Here are the two proteins. The first is the target, an acetyltransferase from Brachybacterium; the sequence may be only one domain of it.

Target: MSDPRDPRPSQRPGWAPFLTPGTRVVVRHAIDREASPGGESMTDALGTVVAADADTITIMTRRGEVSVLRGLVLATKEVPPAPVRRHRDDPR

The second is the binder we started from, a small helical protein of 91 residues.

Starting binder: SSKKFFEELEEAIKYLEEYAKENGNKDLLKKLKKLKEAVKEKDEDKVKDRAKAVIKALGNKEKLMYLLEVIQEYGEATGAGYMDAYFEIDD

A model of the two together, with the target as the first chain:
């Protein structure tokens, strides 16, 4: 029996049921220290889920798309929609 | 761009002050005034602390995004403390 709201262990944040396309989220995830510019071992991605595959969550952020392996997600939370603005912020 | 961060934060605070006045929320107004002072001083430690107080007092997650969108613009390294505060908010 498949249930999209099936309770999952809280130790598996990368499988949180709200990680579906259209949901605005913040995802804290592990990164490769040796591949990161500053040697960081984790970072945060804030944006909208645009794809959710069996192993991967893709988030559209203000800096572009970020694809994260679900197993590398350390924490996640659903966030409210972005405020509506008349014009997007356009740096001159 | 760090100048733009503080300028945009002042604009978000003005919006939230109007909201707080319309709802008669004097406690939120006091917290917003303190946050505004820290922003004018460009004191990041005070901004972090006082933004947390505003986040907890606001009670409206949609209005809160006026602050969080500005914080997101600021950048990953300088924004981590603010996102920690957001992760601490009750669901």
């Amino acid at each position: 029996m498949s249930d999209p709201r099936d309770p999952r262990p809280s130790q598996r944040p990368g499988w949180a049921p709200f990680l579906t396309p259209g949901t605005r989220v913040v995802v804290r995830h592990a990164i490769d220290r040796e591949a990161s510019p500053g040697g960081e071992s984790m970072t945060d991605a804030l944006g909208t889920v645009v794809a959710a595959d069996a192993d991967t969550i893709t988030i559209m952020t203000r800096r572009g798309e970020v694809s994260v392996l679900r197993g590398l997600v350390l924490a996640t939370k659903e966030v409210p929609p972005a405020p509506v603005r008349r014009h997007r912020d356009d740096p001159r | 761009s760090s100048k733009k961060f503080f300028e945009e934060l002042e604009e978000a605070i003005k919006y939230l002050e109007e909201y707080a006045k319309e709802n008669g929320n004097k406690d939120l107004l006091k917290k917003l005034k303190k946050l505004k002072e820290a922003v004018k001083e460009k004191d990041e430690d005070k901004v972090k602390d006082r933004a947390k107080a505003v986040i907890k007092a606001l009670g409206n997650k949609e209005k809160l995004m006026y602050l969080l969108e500005v914080i997101q613009e600021y950048g990953e390294a300088t924004g981590a403390g603010y996102m920690d505060a957001y992760f601490e908010i009750d669901d």

All the structures and binding effects I describe are computed; they are plausible, but nobody has measured them.

The site on the target combined strands and loops. Positive charge was plentiful: R24 and R28 on one strand, K77 on another, and R62, R63 and R85 in loops. Beside these lay a greasy stretch, V79, P80, P81, A82 and P83, with L46 nearby. E40 and D44 added some negative charge.

The starting binder met this surface with its last two helices and its tail. On helix 4, M65 rested on the target's P80 and P83, Y66 touched P83, and E69 paired with R24. E73 paired with R62, and Q72 lay against L46. On helix 5, D84 paired with R28, while Y86 and F87 covered V26 and the strand around K77. In the tail, the backbone of I89 hydrogen-bonded to K77, and D91 formed a salt bridge with it.

Each variant was built on the template, meaning the best design up to that point.

## Q72H with D90E

The first variant carried two replacements, Q72H on helix 4 and D90E in the tail. It was predicted to bind better than the template. Q72 had touched only the target's L46, whereas H72 reached D44, A45 and L46. A plausible reason is that the histidine ring offered a broader, still polar surface to this mixed patch. Position 90 had no steady target contact before or after. Both replacements were carried forward.

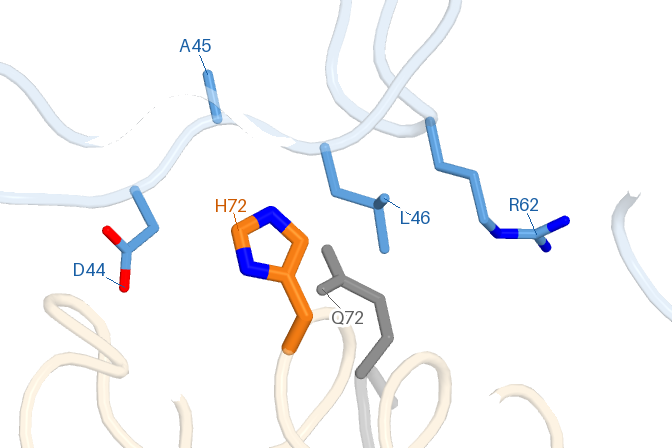
Q72H in close-up, with the old side chain in gray, the new one in orange and the target's D44, A45, L46 and R62 in blue. In every panel, a dashed line is a polar contact in that particular model; a bond that most other predictions lack is treated as absent in the text.

## M65E with A77G

Next came M65E on helix 4 and A77G in the loop before helix 5. This variant was predicted to bind worse, and the template stayed as it was. In the template, M65 lay against the target's L46, V79, P80 and P83, while A77 only grazed T43. The model settled on no reliable placement for the variant, so its new contacts are unknown. The likely problem at 65 was a charged side chain replacing a greasy one on a greasy surface.

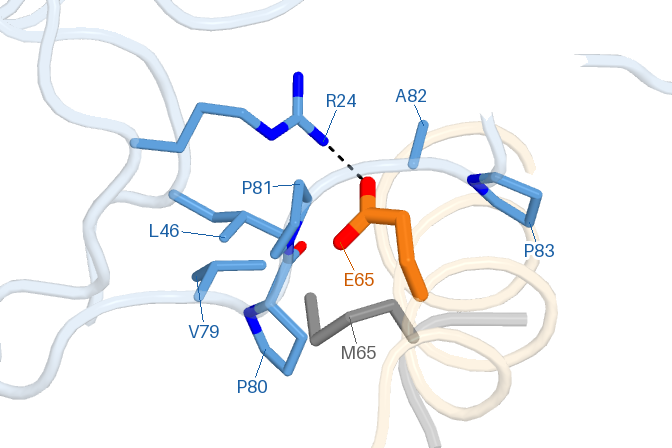
M65E in close-up, near the target's L46, V79, P80 and P83.

## M65E with D84H

M65E returned, this time with D84H on helix 5. Binding was predicted to be far weaker, and the template was kept. D84 had formed a salt bridge with the target's R28. Histidine has no negative charge to offer that arginine, which may have added to the cost at M65. The pose was again unreliable, and the two effects cannot be separated.

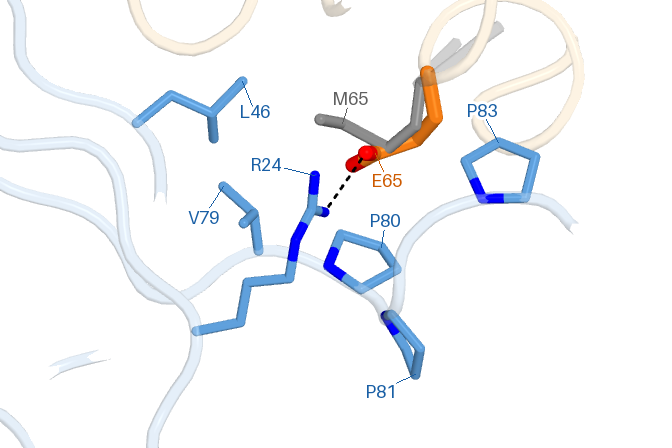
M65E in close-up, with the target's L46, V79, P80 and P83 among the residues drawn.

## G79H with M83D

This variant paired G79H, in the loop leading into helix 5, with M83D on the helix itself. The predicted effect was strongly negative, so neither replacement was kept. M83 had packed against the target's D44, and G79 sat close to the same residue without much contact. No dependable pose emerged. M83D would have set one acid near another, a likely source of repulsion, though G79H may have contributed.

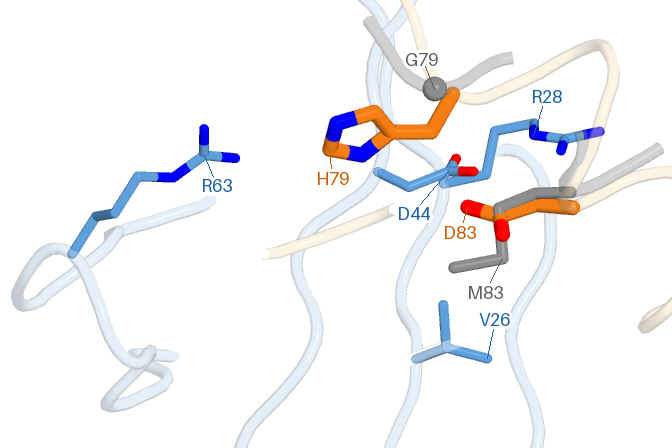
M83D and G79H in close-up, near the target's D44 and R28.

## E11I with E73I

Here E11I on helix 1 joined E73I on helix 4. The variant was predicted to bind worse, and the template was unchanged. I73 still packed on the target's R62, but the salt bridge E73 had made there was gone, as expected when an acid becomes a hydrocarbon. I11 gained packing on R88. Elsewhere, M65 lost its contact with P83, and Y66 lost a hydrogen bond to the backbone of V84.

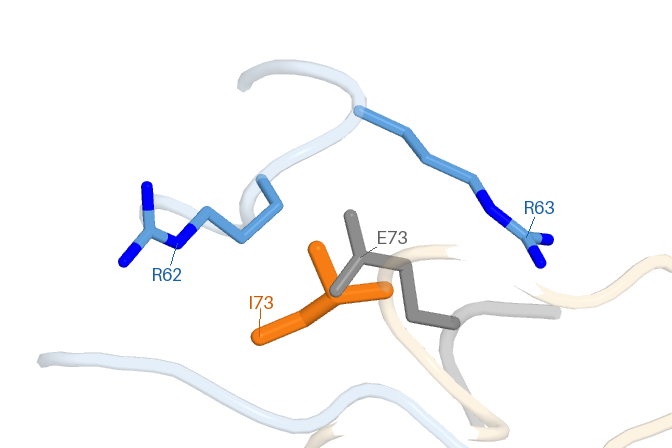
E73I in close-up, beside the target's R62 and R63.

## A77T with F87I

A77T in the loop was combined with F87I on helix 5. This pair was predicted to weaken binding, and the template was retained. F87 had covered the target's V26, R28, A75, T76 and K77, one of the widest contacts in the binder. Isoleucine is greasy but smaller and not aromatic, so it probably covered less of that strand surface. The model gave no trustworthy pose to confirm this, and A77T may have played a part.

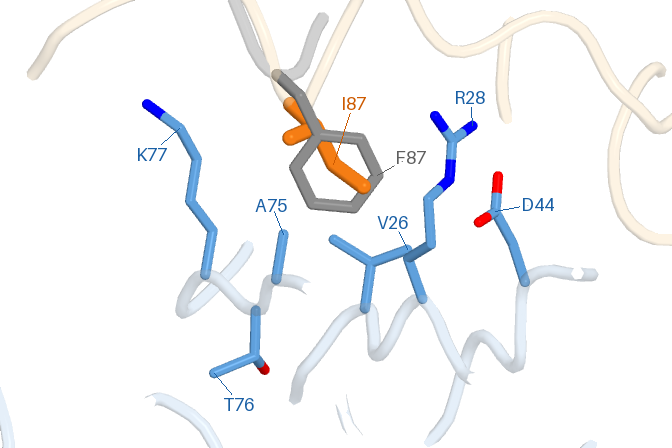
F87I in close-up, over the target's V26, R28, A75, T76 and K77.

## E76P with A80L

The next two replacements were E76P, in the loop after helix 4, and A80L, at the start of helix 5. Together they were predicted to boost binding by a large margin. L80 packed on the target's E40 and M42, which the small A80 had not done; its extra greasy bulk is the likeliest reason for the gain. The backbone hydrogen bond from position 80 to R28 was absent in this model. P76 barely met R63, but the backbone of neighboring G75 now hydrogen-bonded to it. H72 lost its contact with A45. Both replacements entered the template, with their separate shares unknown.

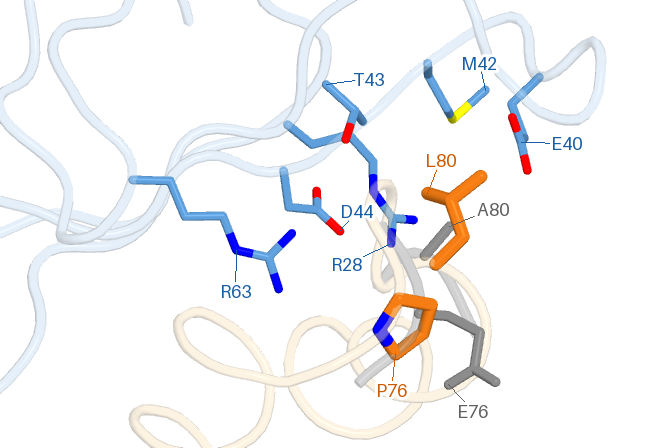
A80L and E76P in close-up, with the target's E40, M42 and R63 among the residues drawn.

## E11L with M65Y

E11L on helix 1 was tried with M65Y on helix 4. Binding was predicted to be much worse, and the template stood. Y65 kept the target's V79 and P80 but lost P83, while L11 picked up H87. Around them, K61 and E62 lost P80, and E69 lost its salt bridge with R62. Tyrosine is bulkier and more rigid than methionine, so it may have fitted this patch poorly.

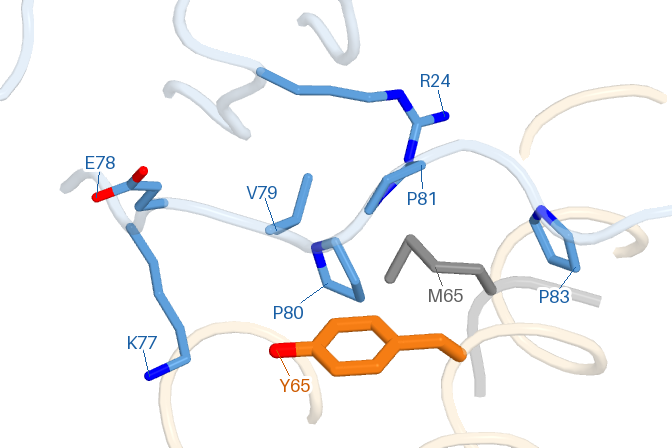
M65Y in close-up, near the target's V79, P80 and P83.

## K61P with M83L

This variant brought K61P on helix 4 and M83L on helix 5. The predicted effect was negative and large, and nothing was carried forward. K61 had packed on the target's P80, and M83 on D44. The pose was unreliable. Proline within a helix usually disturbs it, which is a reasonable suspicion here, but the variant does not show how much M83L contributed.

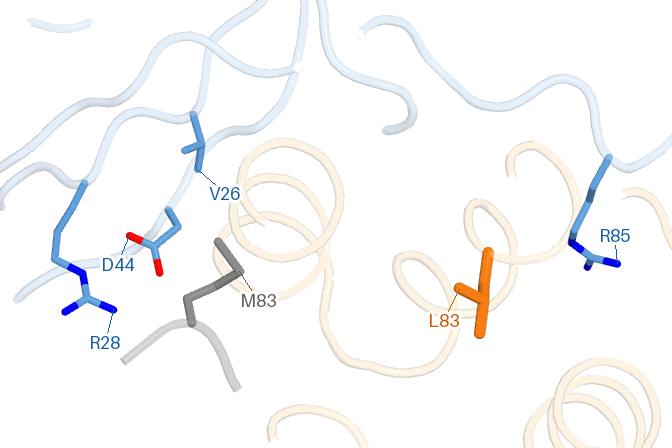
M83L in close-up, laid onto the template's pose, with the target's V26, R28, D44 and R85.

## L29K with Y74H

L29K on helix 2 came with Y74H near the end of helix 4. The pair was predicted to diminish binding severely, so the template did not change. L29 had no steady contact with the target, and Y74 only brushed R63. With so little contact to lose and no dependable new pose, the interface does not explain the size of the drop.

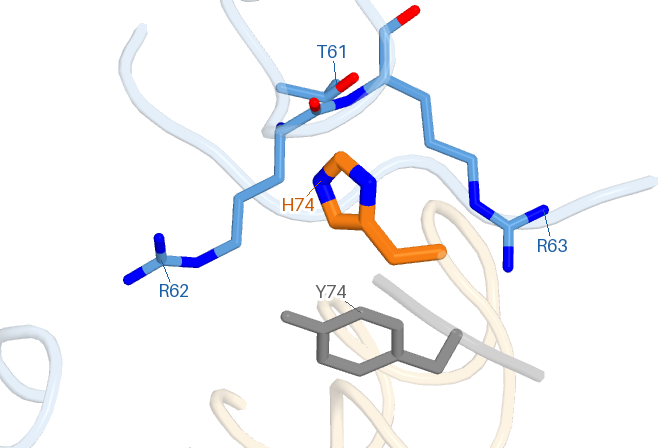
Y74H in close-up, laid onto the template's pose, near the target's T61, R62 and R63.

## L29K with T78I

L29K appeared again, now with T78I in the loop before helix 5. This variant was predicted to bind worse, and the template was kept. T78 had packed on the target's E40 and T43, with a backbone hydrogen bond to T43; I78 held none of these. A purely greasy side chain may suit these polar neighbors poorly. L80 regained its backbone bond to R28, but E69 lost its salt bridge with R62, and H72 and G75 lost their backbone bonds to R63. K29 still touched nothing on the target.

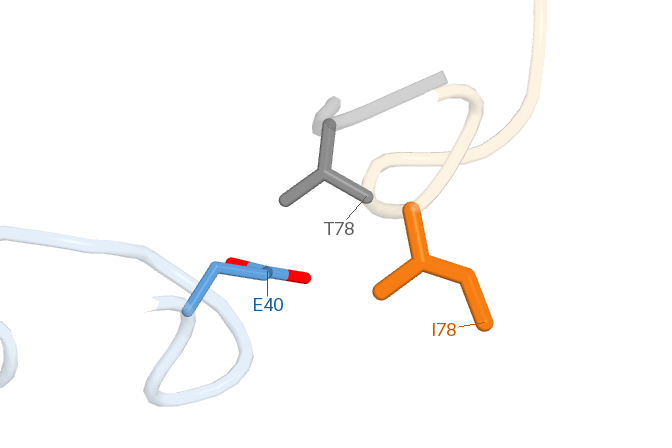
T78I in close-up, with the old binder laid onto the new pose and the target's E40 drawn.

## M65E with T78S

M65E was now joined by T78S. Binding was predicted to be far weaker, and the template remained. This time the model did place E65: it paired with the target's R24 and packed on V79, P80, P81 and A82. S78, however, lost T78's contacts with E40 and T43. E69 lost both its salt bridge with R62 and its packing on A82. New hydrogen bonds from H72 and Y86 did not rescue the prediction. One reading is that a new charge pair could not repay the cost of putting an acid on a greasy patch.

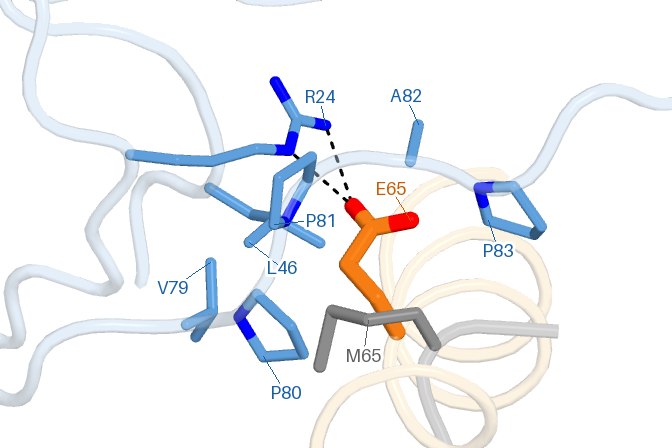
M65E in close-up, near the target's R24, V79, P80, P81 and A82.

## M65H with L68A

Helix 4 then received M65H and L68A. The variant was predicted to bind far worse, leaving the template in place. M65 had been packing on the target's V79, P80 and P83, and L68 had lightly touched L46. Both replacements probably reduced greasy surface, histidine by being more polar and alanine by being smaller. No reliable pose was available to check.

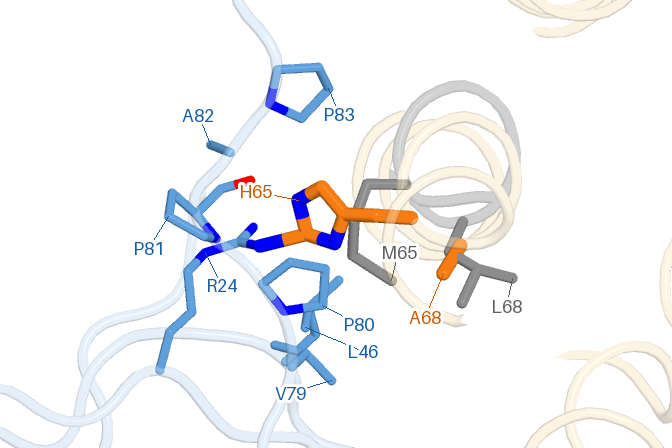
M65H and L68A in close-up, with the target's L46, V79, P80 and P83 among the residues drawn.

## K36R with L58V

K36R on helix 2 and L58V on helix 3 both lay away from the target. The pair was predicted to strengthen binding greatly, and both replacements joined the template. Neither residue touched the target before or after. Elsewhere, E69 gained L46, H72 regained A45, and A77 gained E40, while K61 lost P80, E69 lost its salt bridge with R62, and H72 lost its backbone bond to R63. These mixed changes do not clearly explain so large a gain.

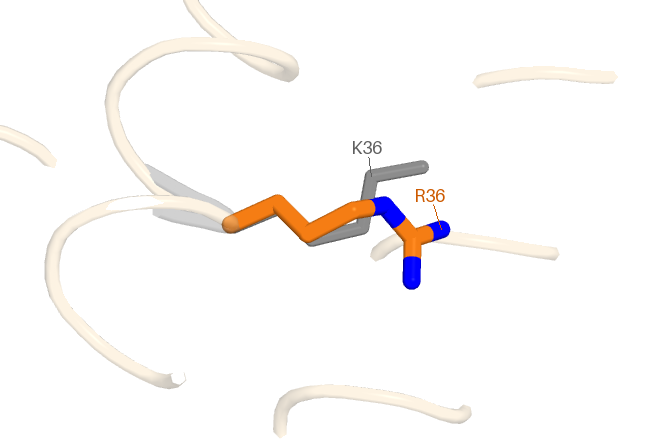
K36R in close-up, with the old binder laid onto the new pose and no target residue near enough to draw.

## E62F with D84W

E62F on helix 4 was paired with D84W on helix 5. The predicted effect was strongly negative, and the template was unchanged. E62 had only skimmed the target's P80, but D84 held its salt bridge with R28. Tryptophan, like the histidine tried earlier, cannot supply that negative charge, which probably hurt. The pose was too uncertain to say more.

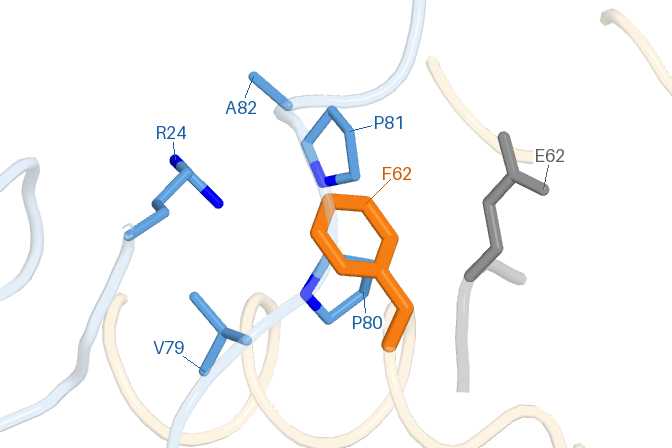
E62F in close-up, laid onto the template's pose, near the target's P80.

## E11L with I89T

E11L returned alongside I89T in the tail. Binding was predicted to be much weaker, and neither replacement was kept. E11 had no steady target contact. I89 bonded to the target's K77 through its backbone, which threonine also has, so the old contacts do not explain the loss. The new pose was unreliable.

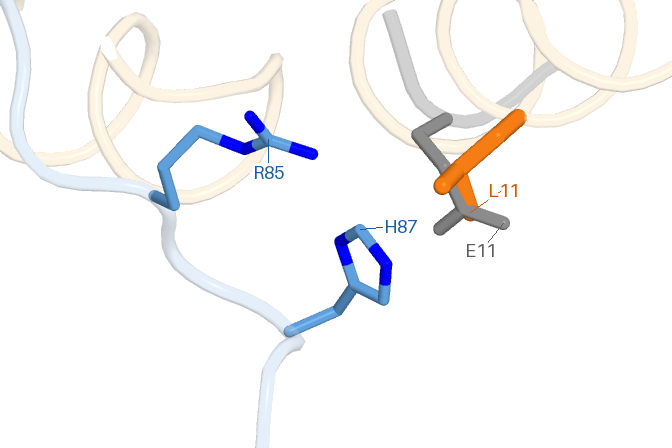
E11L in close-up, laid onto the template's pose, near the target's R85 and H87.

## E62K with I89M

This variant combined E62K with I89M. It was predicted to bind far worse, and the template stayed. E62 sat by the target's P80, in a neighborhood rich in positive charge, so lysine may have been unwelcome there. Methionine at 89 could still have offered a backbone bond to K77, but no firm pose showed whether it did.

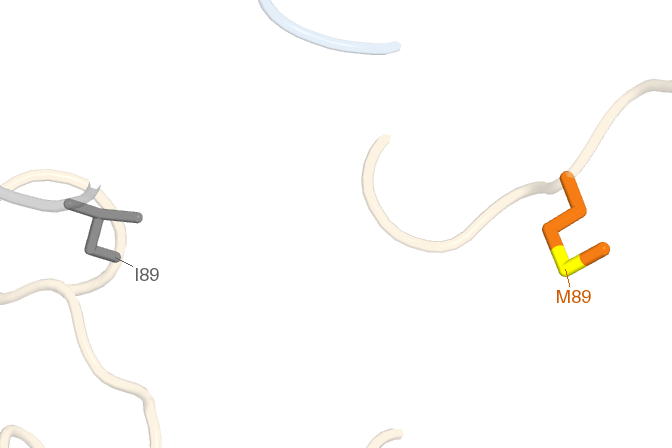
I89M in close-up, laid onto the template's pose, with no target residue near enough to draw.

## E8V with L80M

E8V on helix 1 came with L80M on helix 5. The pair was predicted to reduce binding sharply, so the template was kept. E8 had formed a salt bridge with the target's R85, and uncharged V8 could not. M80 kept the backbone bond to R28 and the packing on R28, M42 and T43, exchanging E40 for D44. The lost charge pair is therefore the plainer suspect, although E69 also lost L46 and T78 lost its hydrogen bond to T43.

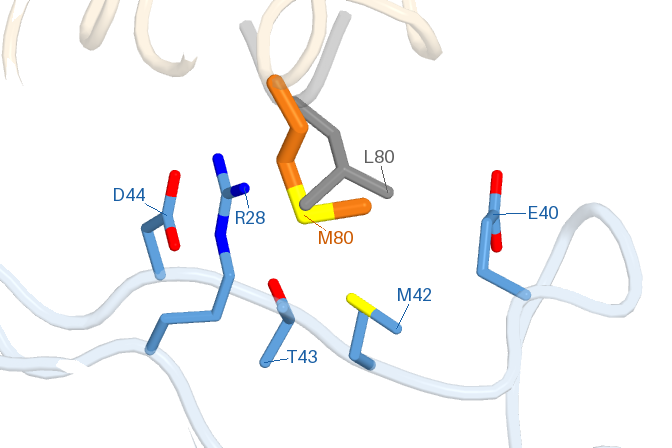
L80M in close-up, near the target's R28, E40, M42, T43 and D44.

## E11M with E62K

E11M was combined with E62K. This variant, too, was predicted to bind far worse, and the template was not altered. E11 had no steady contact, and E62 barely met the target's P80. Reversing the charge at 62, close to a basic surface, is again a possible reason, but without a dependable pose the contacts cannot settle it.

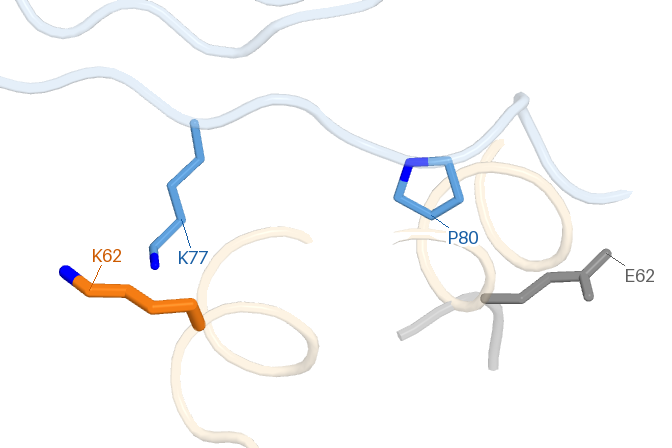
E62K in close-up, laid onto the template's pose, near the target's K77 and P80.

## The best design and what the target wants

The best design was the template after K36R and L58V. It carried six replacements in all: K36R, L58V, Q72H, E76P, A80L and D90E.

Best binder: SSKKFFEELEEAIKYLEEYAKENGNKDLLKKLKKLREAVKEKDEDKVKDRAKAVIKAVGNKEKLMYLLEVIHEYGPATGLGYMDAYFEIED

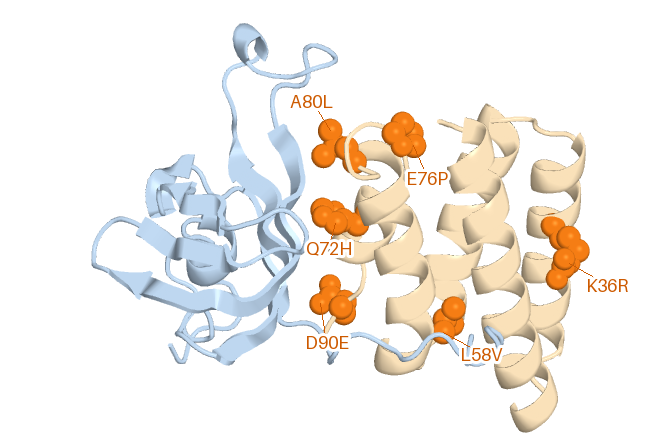
The whole complex, with the target in pale blue, the binder in pale orange and the side chains that differ from the start as orange spheres.

Its binding was predicted to be far better than the starting binder's, with a confidently modelled interface.

The predictions favor a flexible, greasy side chain at 65, over the target's L46, V79, P80 and P83. Glutamate, tyrosine and histidine all fared worse there, though always with a partner replacement. They also favor a broad aromatic at 87 against the strand around K77, and leucine at 80 near E40 and M42. Histidine at 72 suited the patch from D44 to L46.

Around these, the basic target rewards well-placed acids: D84 facing R28, E8 facing R85, and probably E73 beside R62. E69 with R24 and D91 with K77 fit the same pattern but were never replaced. T78 seems worth keeping, since neither isoleucine nor serine held its contacts.

What to avoid, on these predictions, is an acid on the greasy patch, the loss of an acid that faces an arginine, and lysine at 62. M83 is also best left alone, as both aspartate and leucine came with large losses. Nearly all this evidence comes from paired replacements, so each lesson is a lean, not a proof. The large gain from K36R and L58V is a reminder that residues far from the target can matter for reasons the contacts do not show.